Student: An exposed tyrosine sits on a helix of our target, cytochrome c oxidase assembly factor 6 from Saccharomycetales.

The target sequence is: MGLFSSSSSQQSSTTVAPNRSKREQCWESRDLYLDCLEQNKIDNPNDVKKYQEELKKCQKQSDAFDRDCAKSWVSYFKDKYVVDLKKERFLREMEEKGGKQLPFPIQRK

The starting minibinder is: EEEDEEELEEYIEDIEDNAKSYFFLAVLVYLYSKDKKKALKYAKKESEKLLKYFKGKEEKRLYKIIKKRIKKGIKELEEYLEELEQ

Structure prediction before any mutation:
Amino acid sequence: MGLFSSSSSQQSSTTVAPNRSKREQCWESRDLYLDCLEQNKIDNPNDVKKYQEELKKCQKQSDAFDRDCAKSWVSYFKDKYVVDLKKERFLREMEEKGGKQLPFPIQRK
Amino acid sequence: EEEDEEELEEYIEDIEDNAKSYFFLAVLVYLYSKDKKKALKYAKKESEKLLKYFKGKEEKRLYKIIKKRIKKGIKELEEYLEELEQ
Repeated sequence: MGLFSSSSSQQSSTTVAPNRSKREQCWESRDLYLDCLEQNKIDNPNDVKKYQEELKKCQKQSDAFDRDCAKSWVSYFKDKYVVDLKKERFLREMEEKGGKQLPFPIQRK
Repeated sequence: EEEDEEELEEYIEDIEDNAKSYFFLAVLVYLYSKDKKKALKYAKKESEKLLKYFKGKEEKRLYKIIKKRIKKGIKELEEYLEELEQ
């Protein structure tokens, strides 16, 4: 009896479970780790003193993340999580004060 | 090998999105300071830090691609800020 989320079926090429690439394994473990951080309201996983107890709750996910991803990518994704949270918080504050995001986005060619 | 080309592009896209967030923040630096050079210095400093994660031997190709993409993005940001000065 599967209660599979339909949100994941849009992205997969065939199935999710067998023959996953190393990237798919890494990114899955990353997502589970980052989800744990978010659920435990950890804004900066590098601030081990502030989040000492909360980080213990994510130890299993952290171990899997370290196992499934190269060390450089683990560091990269953890730092990106912090930056992404700062960006989201700033944008929410802008919406509360002005009701709109910035009037001009950075464009890419 | 060739079968890793799709996976490499996925990683490059993630890093480019990360660099875009620093370019977005640099625009905010410009809006508050009205100092284009300060904004570009911020963007360059923060986006180039992304390269430090990929200095290993097995990441040489990725490093070169990202360095080139960041340099291009900084140039595009500079042009955008010049238009805003108008």

How does the binder meet that tyrosine?

Tutor: It surrounds target Tyr76 with Asp14, Ile15 and Asn18 from its first helix, and Leu50, Tyr53 and Phe54 from its second. All structures and binding effects here are computed, with nothing measured experimentally.

Student: The first trial mutates binder tyrosine 11 to leucine and phenylalanine 54 to tyrosine. What happens?

Tutor: The predicted effect is strongly negative. Originally, Tyr11 lies against target Arg23, Trp27 and Trp73, and Phe54 against Trp73 and Tyr76. The variant cannot be placed reliably. Losing a ring or adding a hydroxyl might each disturb this aromatic cluster.

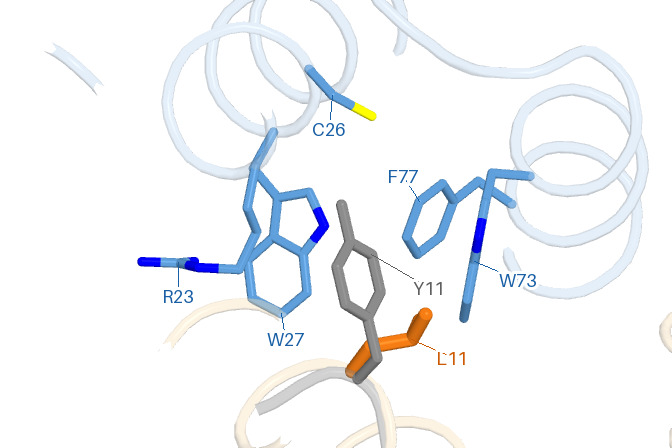
Tyrosine 11 (gray) to leucine (orange), overlaid on the earlier pose, with target Arg23, Trp27 and Trp73 (blue). These views use one predicted model apiece and draw its polar contacts as dashes; the text follows the consensus of the predictions, so the two can differ.

Student: What about aspartate 14 to asparagine with tyrosine 32 to histidine?

Tutor: The predicted effect is neutral. Asn14, similar in shape to aspartate, preserves the hydrogen bonds to target Tyr76, while His32 gives up target Phe90. The starting design remains the current lead.

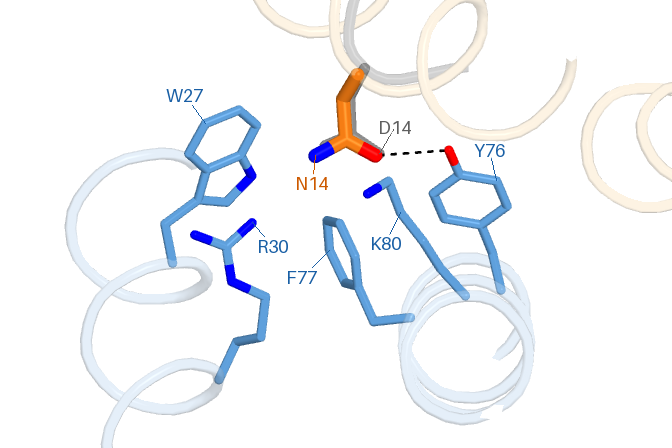
Aspartate 14 to asparagine, with target Tyr76 and Lys80.

Student: And phenylalanine 23 to tyrosine with serine 47 to threonine?

Tutor: The prediction is positive, and this becomes the current lead. Neither position steadily touches the target before or after, so their own contacts offer no explanation. The binder shifts, its Asp14 and Asp17 gaining salt bridges to target Arg30 and Lys80, respectively.

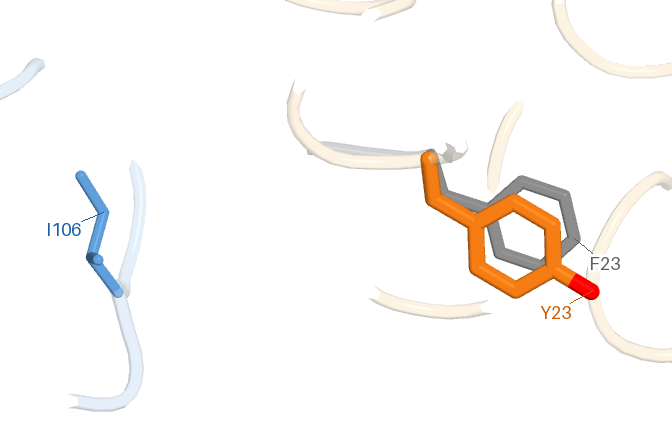
Phenylalanine 23 to tyrosine, with target Ile106.

Student: How do leucine 25 to arginine and leucine 31 to isoleucine fare?

Tutor: They have a large negative predicted effect. The first-helix leucines had grazed target Val83 and rested on Pro103, respectively; now no dependable pose emerges. Arginine might be repelled by target Lys86, but neither mutation is tested alone.

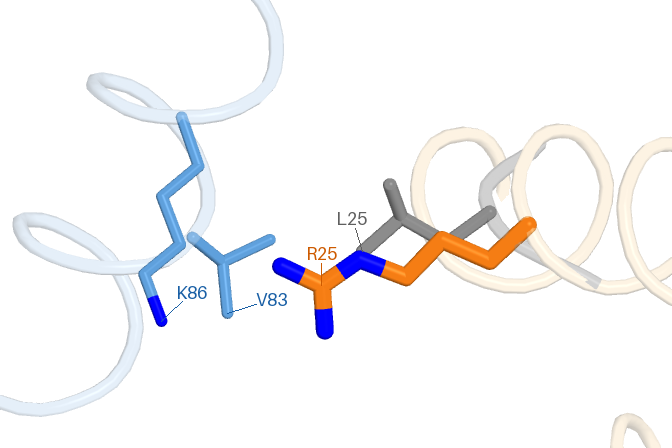
Leucine 25 to arginine, with target Val83 and Lys86.

Student: What does binder serine 21 to arginine do?

Tutor: Its predicted effect is sharply negative. Serine only brushes target Val83, Asp84 and Lys87. Arginine forms a salt bridge with Asp84 but approaches target Lys80 and Lys87, and binder Asp17 loses its bridge. Repulsion plausibly outweighs the new attraction.

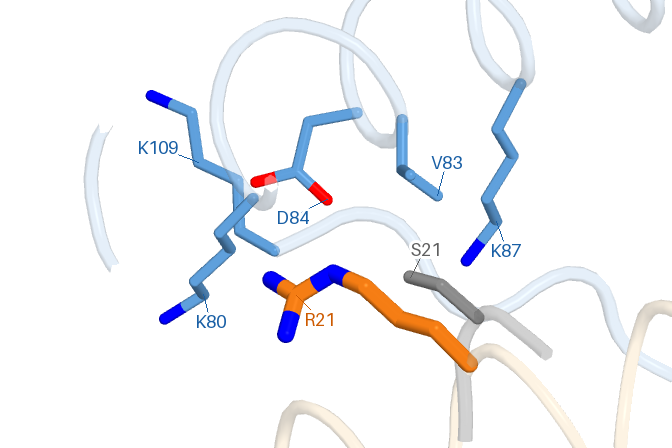
Binder serine 21 to arginine, with target Lys80, Asp84 and Lys87.

Student: And aspartate 14 to valine with tyrosine 53 to isoleucine?

Tutor: Strongly negative, by prediction. Val14 retains the backbone hydrogen bond to target Tyr76 but loses the side-chain one, and Ile53 cannot hydrogen-bond to target Asp79 as tyrosine did. Both still make contact, suggesting that packing does not replace polar pairing here.

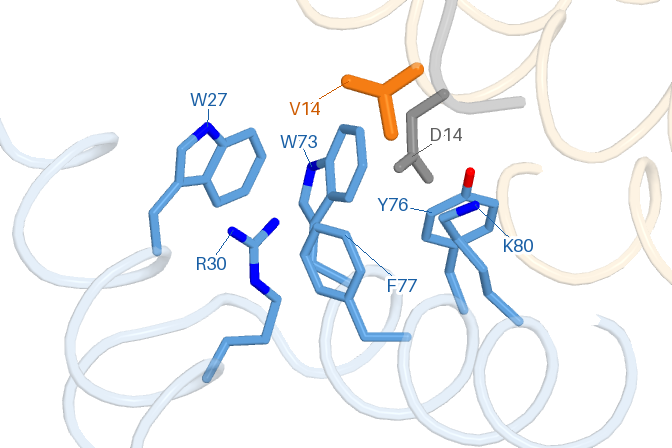
Aspartate 14 to valine, with target Arg30, Tyr76 and Phe77.

Student: What comes of asparagine 18 to glutamate with phenylalanine 24 to glutamate?

Tutor: A large negative effect is predicted. The binder adopts a different pose, with Glu18 bridging to target Lys80, which asparagine simply touched. Phe24 had covered target Lys87, Phe90, Leu91, Phe104 and Ile106; glutamate keeps only Phe104, and probably suits that oily patch poorly.

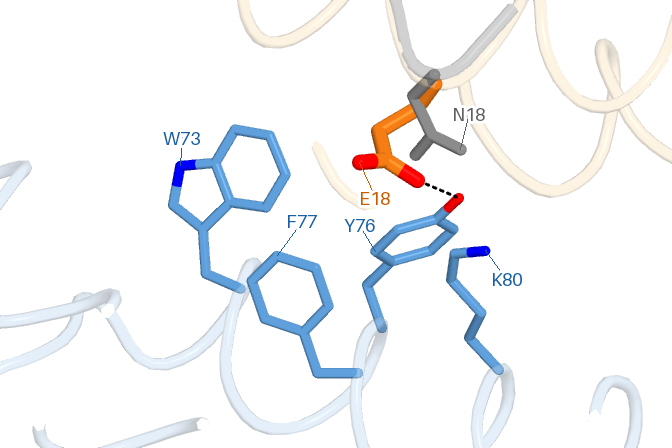
Asparagine 18 to glutamate, the old binder overlaid on the new pose, with target Tyr76 and Lys80.

Student: What about leucine 25 to phenylalanine?

Tutor: The predicted effect is positive, so the current lead takes this mutation. Where leucine skimmed target Val83, the larger ring reaches Lys86 and Lys87, probably lying along their hydrocarbon stems.

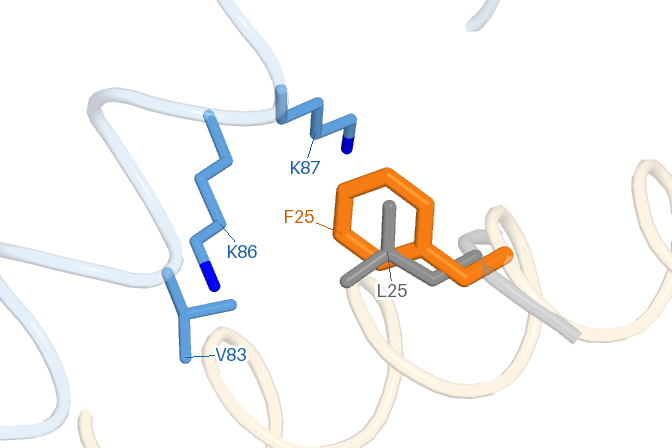
Leucine 25 to phenylalanine, with target Val83, Lys86 and Lys87.

Student: And aspartate 17 to glutamate with lysine 57 to arginine?

Tutor: Predicted binding is essentially unchanged, and neither is kept. Either acid pairs with target Lys80, while binder position 57, in a loop, makes no lasting contact in either form.

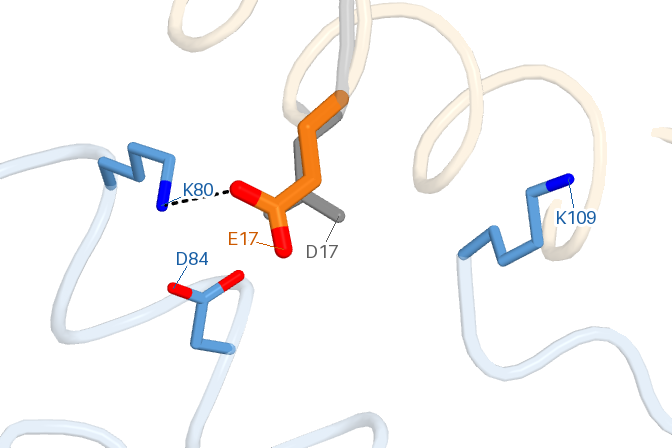
Aspartate 17 to glutamate, with target Lys80 and Asp84.

Student: How does phenylalanine 24 to arginine fare?

Tutor: The prediction is neutral. Of the ring's target patch, arginine retains just Phe104. The pose shifts, however, and new links, including binder Glu7 to target Arg23, may compensate. Phe24 stays, though it appears replaceable.

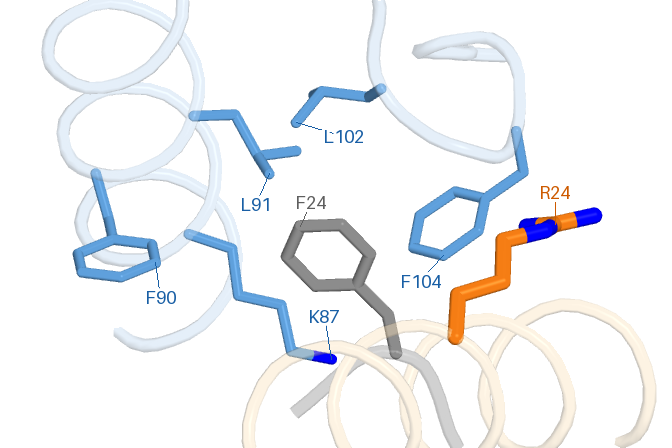
Phenylalanine 24 to arginine, with target Phe90, Leu91 and Phe104.

Student: And valine 27 to tryptophan?

Tutor: No real change is predicted, so valine stays. Tryptophan extends this first-helix contact from target Phe104 to Leu102 and Pro103, but binder Tyr80 loses its hydrogen bond to the Phe104 backbone, perhaps cancelling the gain.

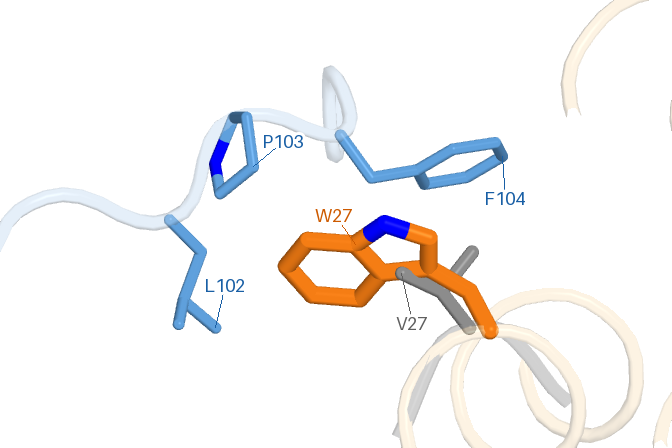
Valine 27 to tryptophan, with target Leu102, Pro103 and Phe104.

Student: What about asparagine 18 to leucine with phenylalanine 24 to tryptophan?

Tutor: Their predicted effect is neutral, leaving the current lead in place. Leu18 adds target Val83 to the existing Tyr76 and Lys80 contacts, and Trp24 covers much the same surface as phenylalanine.

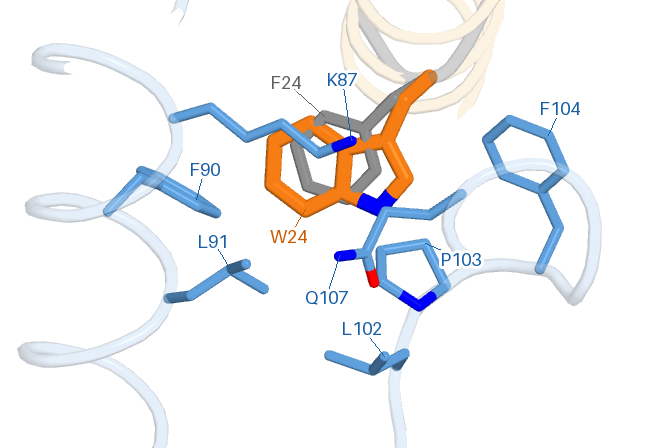
Phenylalanine 24 to tryptophan, with target Lys87, Phe90 and Leu91.

Student: And binder tyrosine 80 to valine, on the third helix?

Tutor: It is predicted to make little difference, and is not kept. Valine loses tyrosine's hydrogen bonds to the target backbone at Pro103 and Phe104. Binder Leu28 and Leu31 settle against Phe104, possibly filling in.

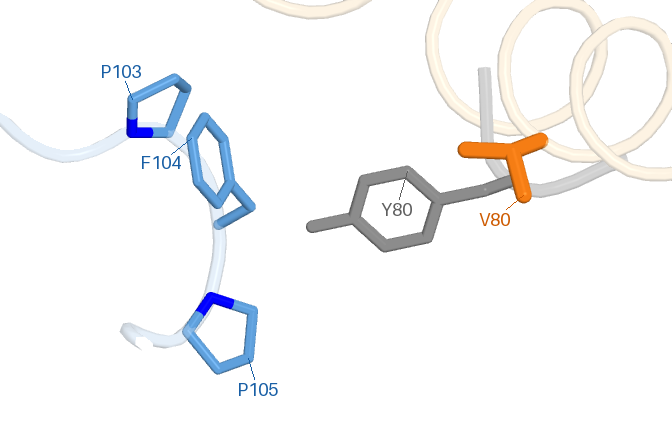
Binder tyrosine 80 to valine, with target Pro103 and Phe104.

Student: What follows from asparagine 18 to threonine with tyrosine 53 to lysine?

Tutor: A positive predicted effect, and both enter the current lead. Thr18 hydrogen-bonds to target Tyr76 and Lys80, where asparagine had only rested. Lys53 replaces tyrosine's hydrogen bond to target Asp79 with a salt bridge, and hydrogen-bonds to Ser75. Either polar match could explain the gain.

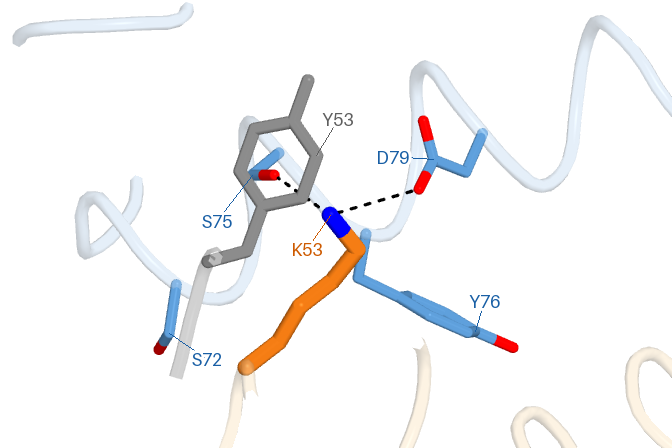
Tyrosine 53 to lysine, with target Ser75, Tyr76 and Asp79.

Student: And glutamate 7 to valine with glutamate 10 to glutamine?

Tutor: This trial is neutral in the prediction, so the glutamates remain. Val7 loses a hydrogen bond to target Ser21, and Gln10 trades a salt bridge with target Arg23 for contact with Trp27 as the pose shifts. This end of the helix seems adaptable.

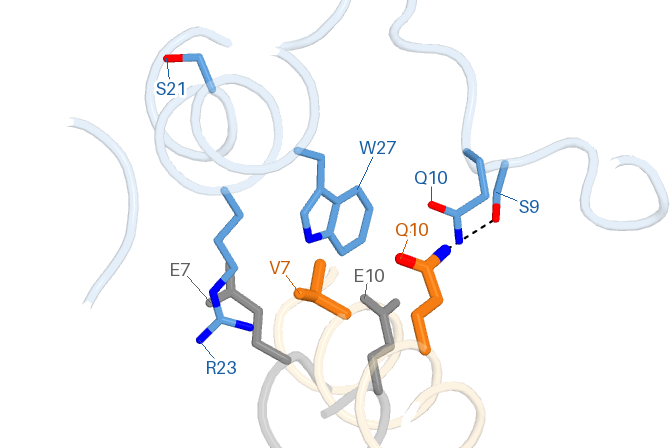
Glutamate 7 to valine and glutamate 10 to glutamine, with target Ser21, Arg23 and Trp27.

Student: How about aspartate 14 to tyrosine with threonine 18 to asparagine?

Tutor: The predicted effect is negative, and large. Tyr14 lies against target Tyr76, Phe77 and Lys80 but lacks aspartate's side-chain hydrogen bond to Tyr76, while Asn18 loses threonine's bonds to Tyr76 and Lys80. Both losses may contribute.

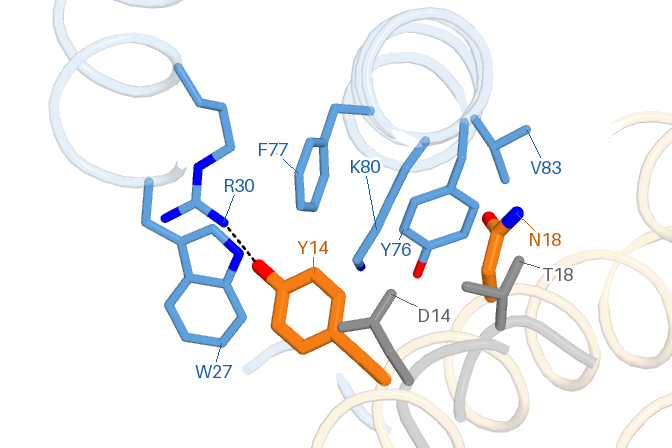
Aspartate 14 to tyrosine and threonine 18 to asparagine, with target Tyr76, Phe77 and Lys80.

Student: And lysine 60 to glutamate?

Tutor: The computed effect is neutral, and lysine stays. Neither side chain holds a target contact from this third-helix position, which probably explains why reversing the charge matters so little.

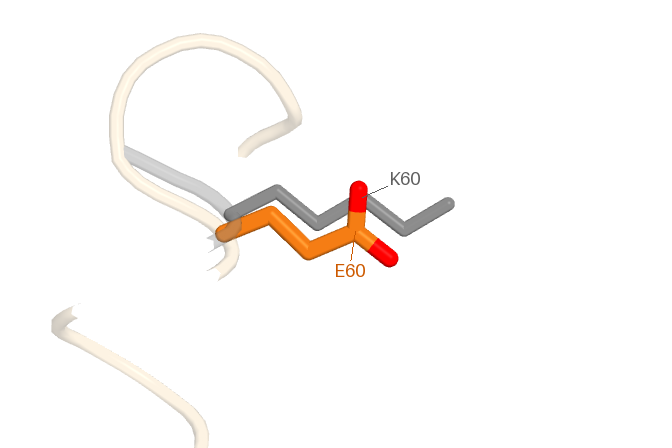
Lysine 60 to glutamate, with no target residue near enough to draw.

Student: Which design comes out best overall?

Tutor: The one combining phenylalanine 23 to tyrosine, serine 47 to threonine, leucine 25 to phenylalanine, asparagine 18 to threonine and tyrosine 53 to lysine. Relative to the start, the predicted effect is strongly positive, and the interface is modelled with confidence.

Its sequence is: EEEDEEELEEYIEDIEDTAKSYYFFAVLVYLYSKDKKKALKYAKKETEKLLKKFKGKEEKRLYKIIKKRIKKGIKELEEYLEELEQ

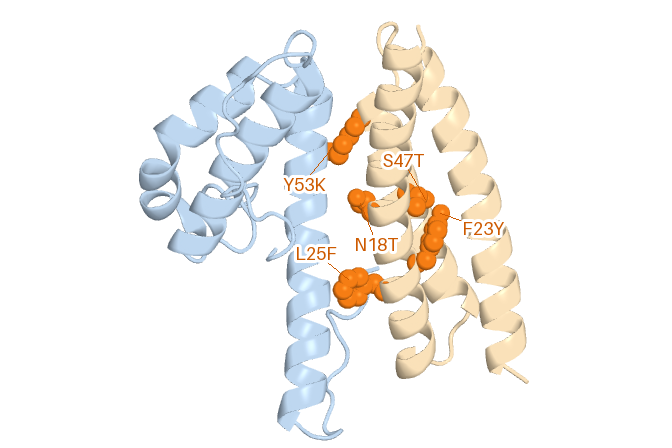
The final complex, with the target pale blue, the binder pale orange and the mutated side chains as orange spheres.

Student: So what does this target want from a binder?

Tutor: The predictions favor aromatic and aliphatic side chains around target Trp73 and Tyr76, supplied by binder Tyr11, Ile15, Leu50, Phe54 and Leu62. Beside them, they favor polar partners: aspartate or asparagine at 14 for target Tyr76, an acid at 17 for target Lys80, and Thr18 together with Lys53, which reach target Lys80 and Asp79. Further along, they prefer phenylalanine at 25 against target Lys86 and Lys87, the only gain traced to a single mutation. Contacts with the target loop around Phe104 look more forgiving.

They disfavor arginine at binder position 21, close to the target's lysines. From paired mutations, and so less certainly, they also argue against arginine at 25, glutamates at 18 and 24, valine or tyrosine at 14, and disturbing the binder's Tyr11 and Phe54 together.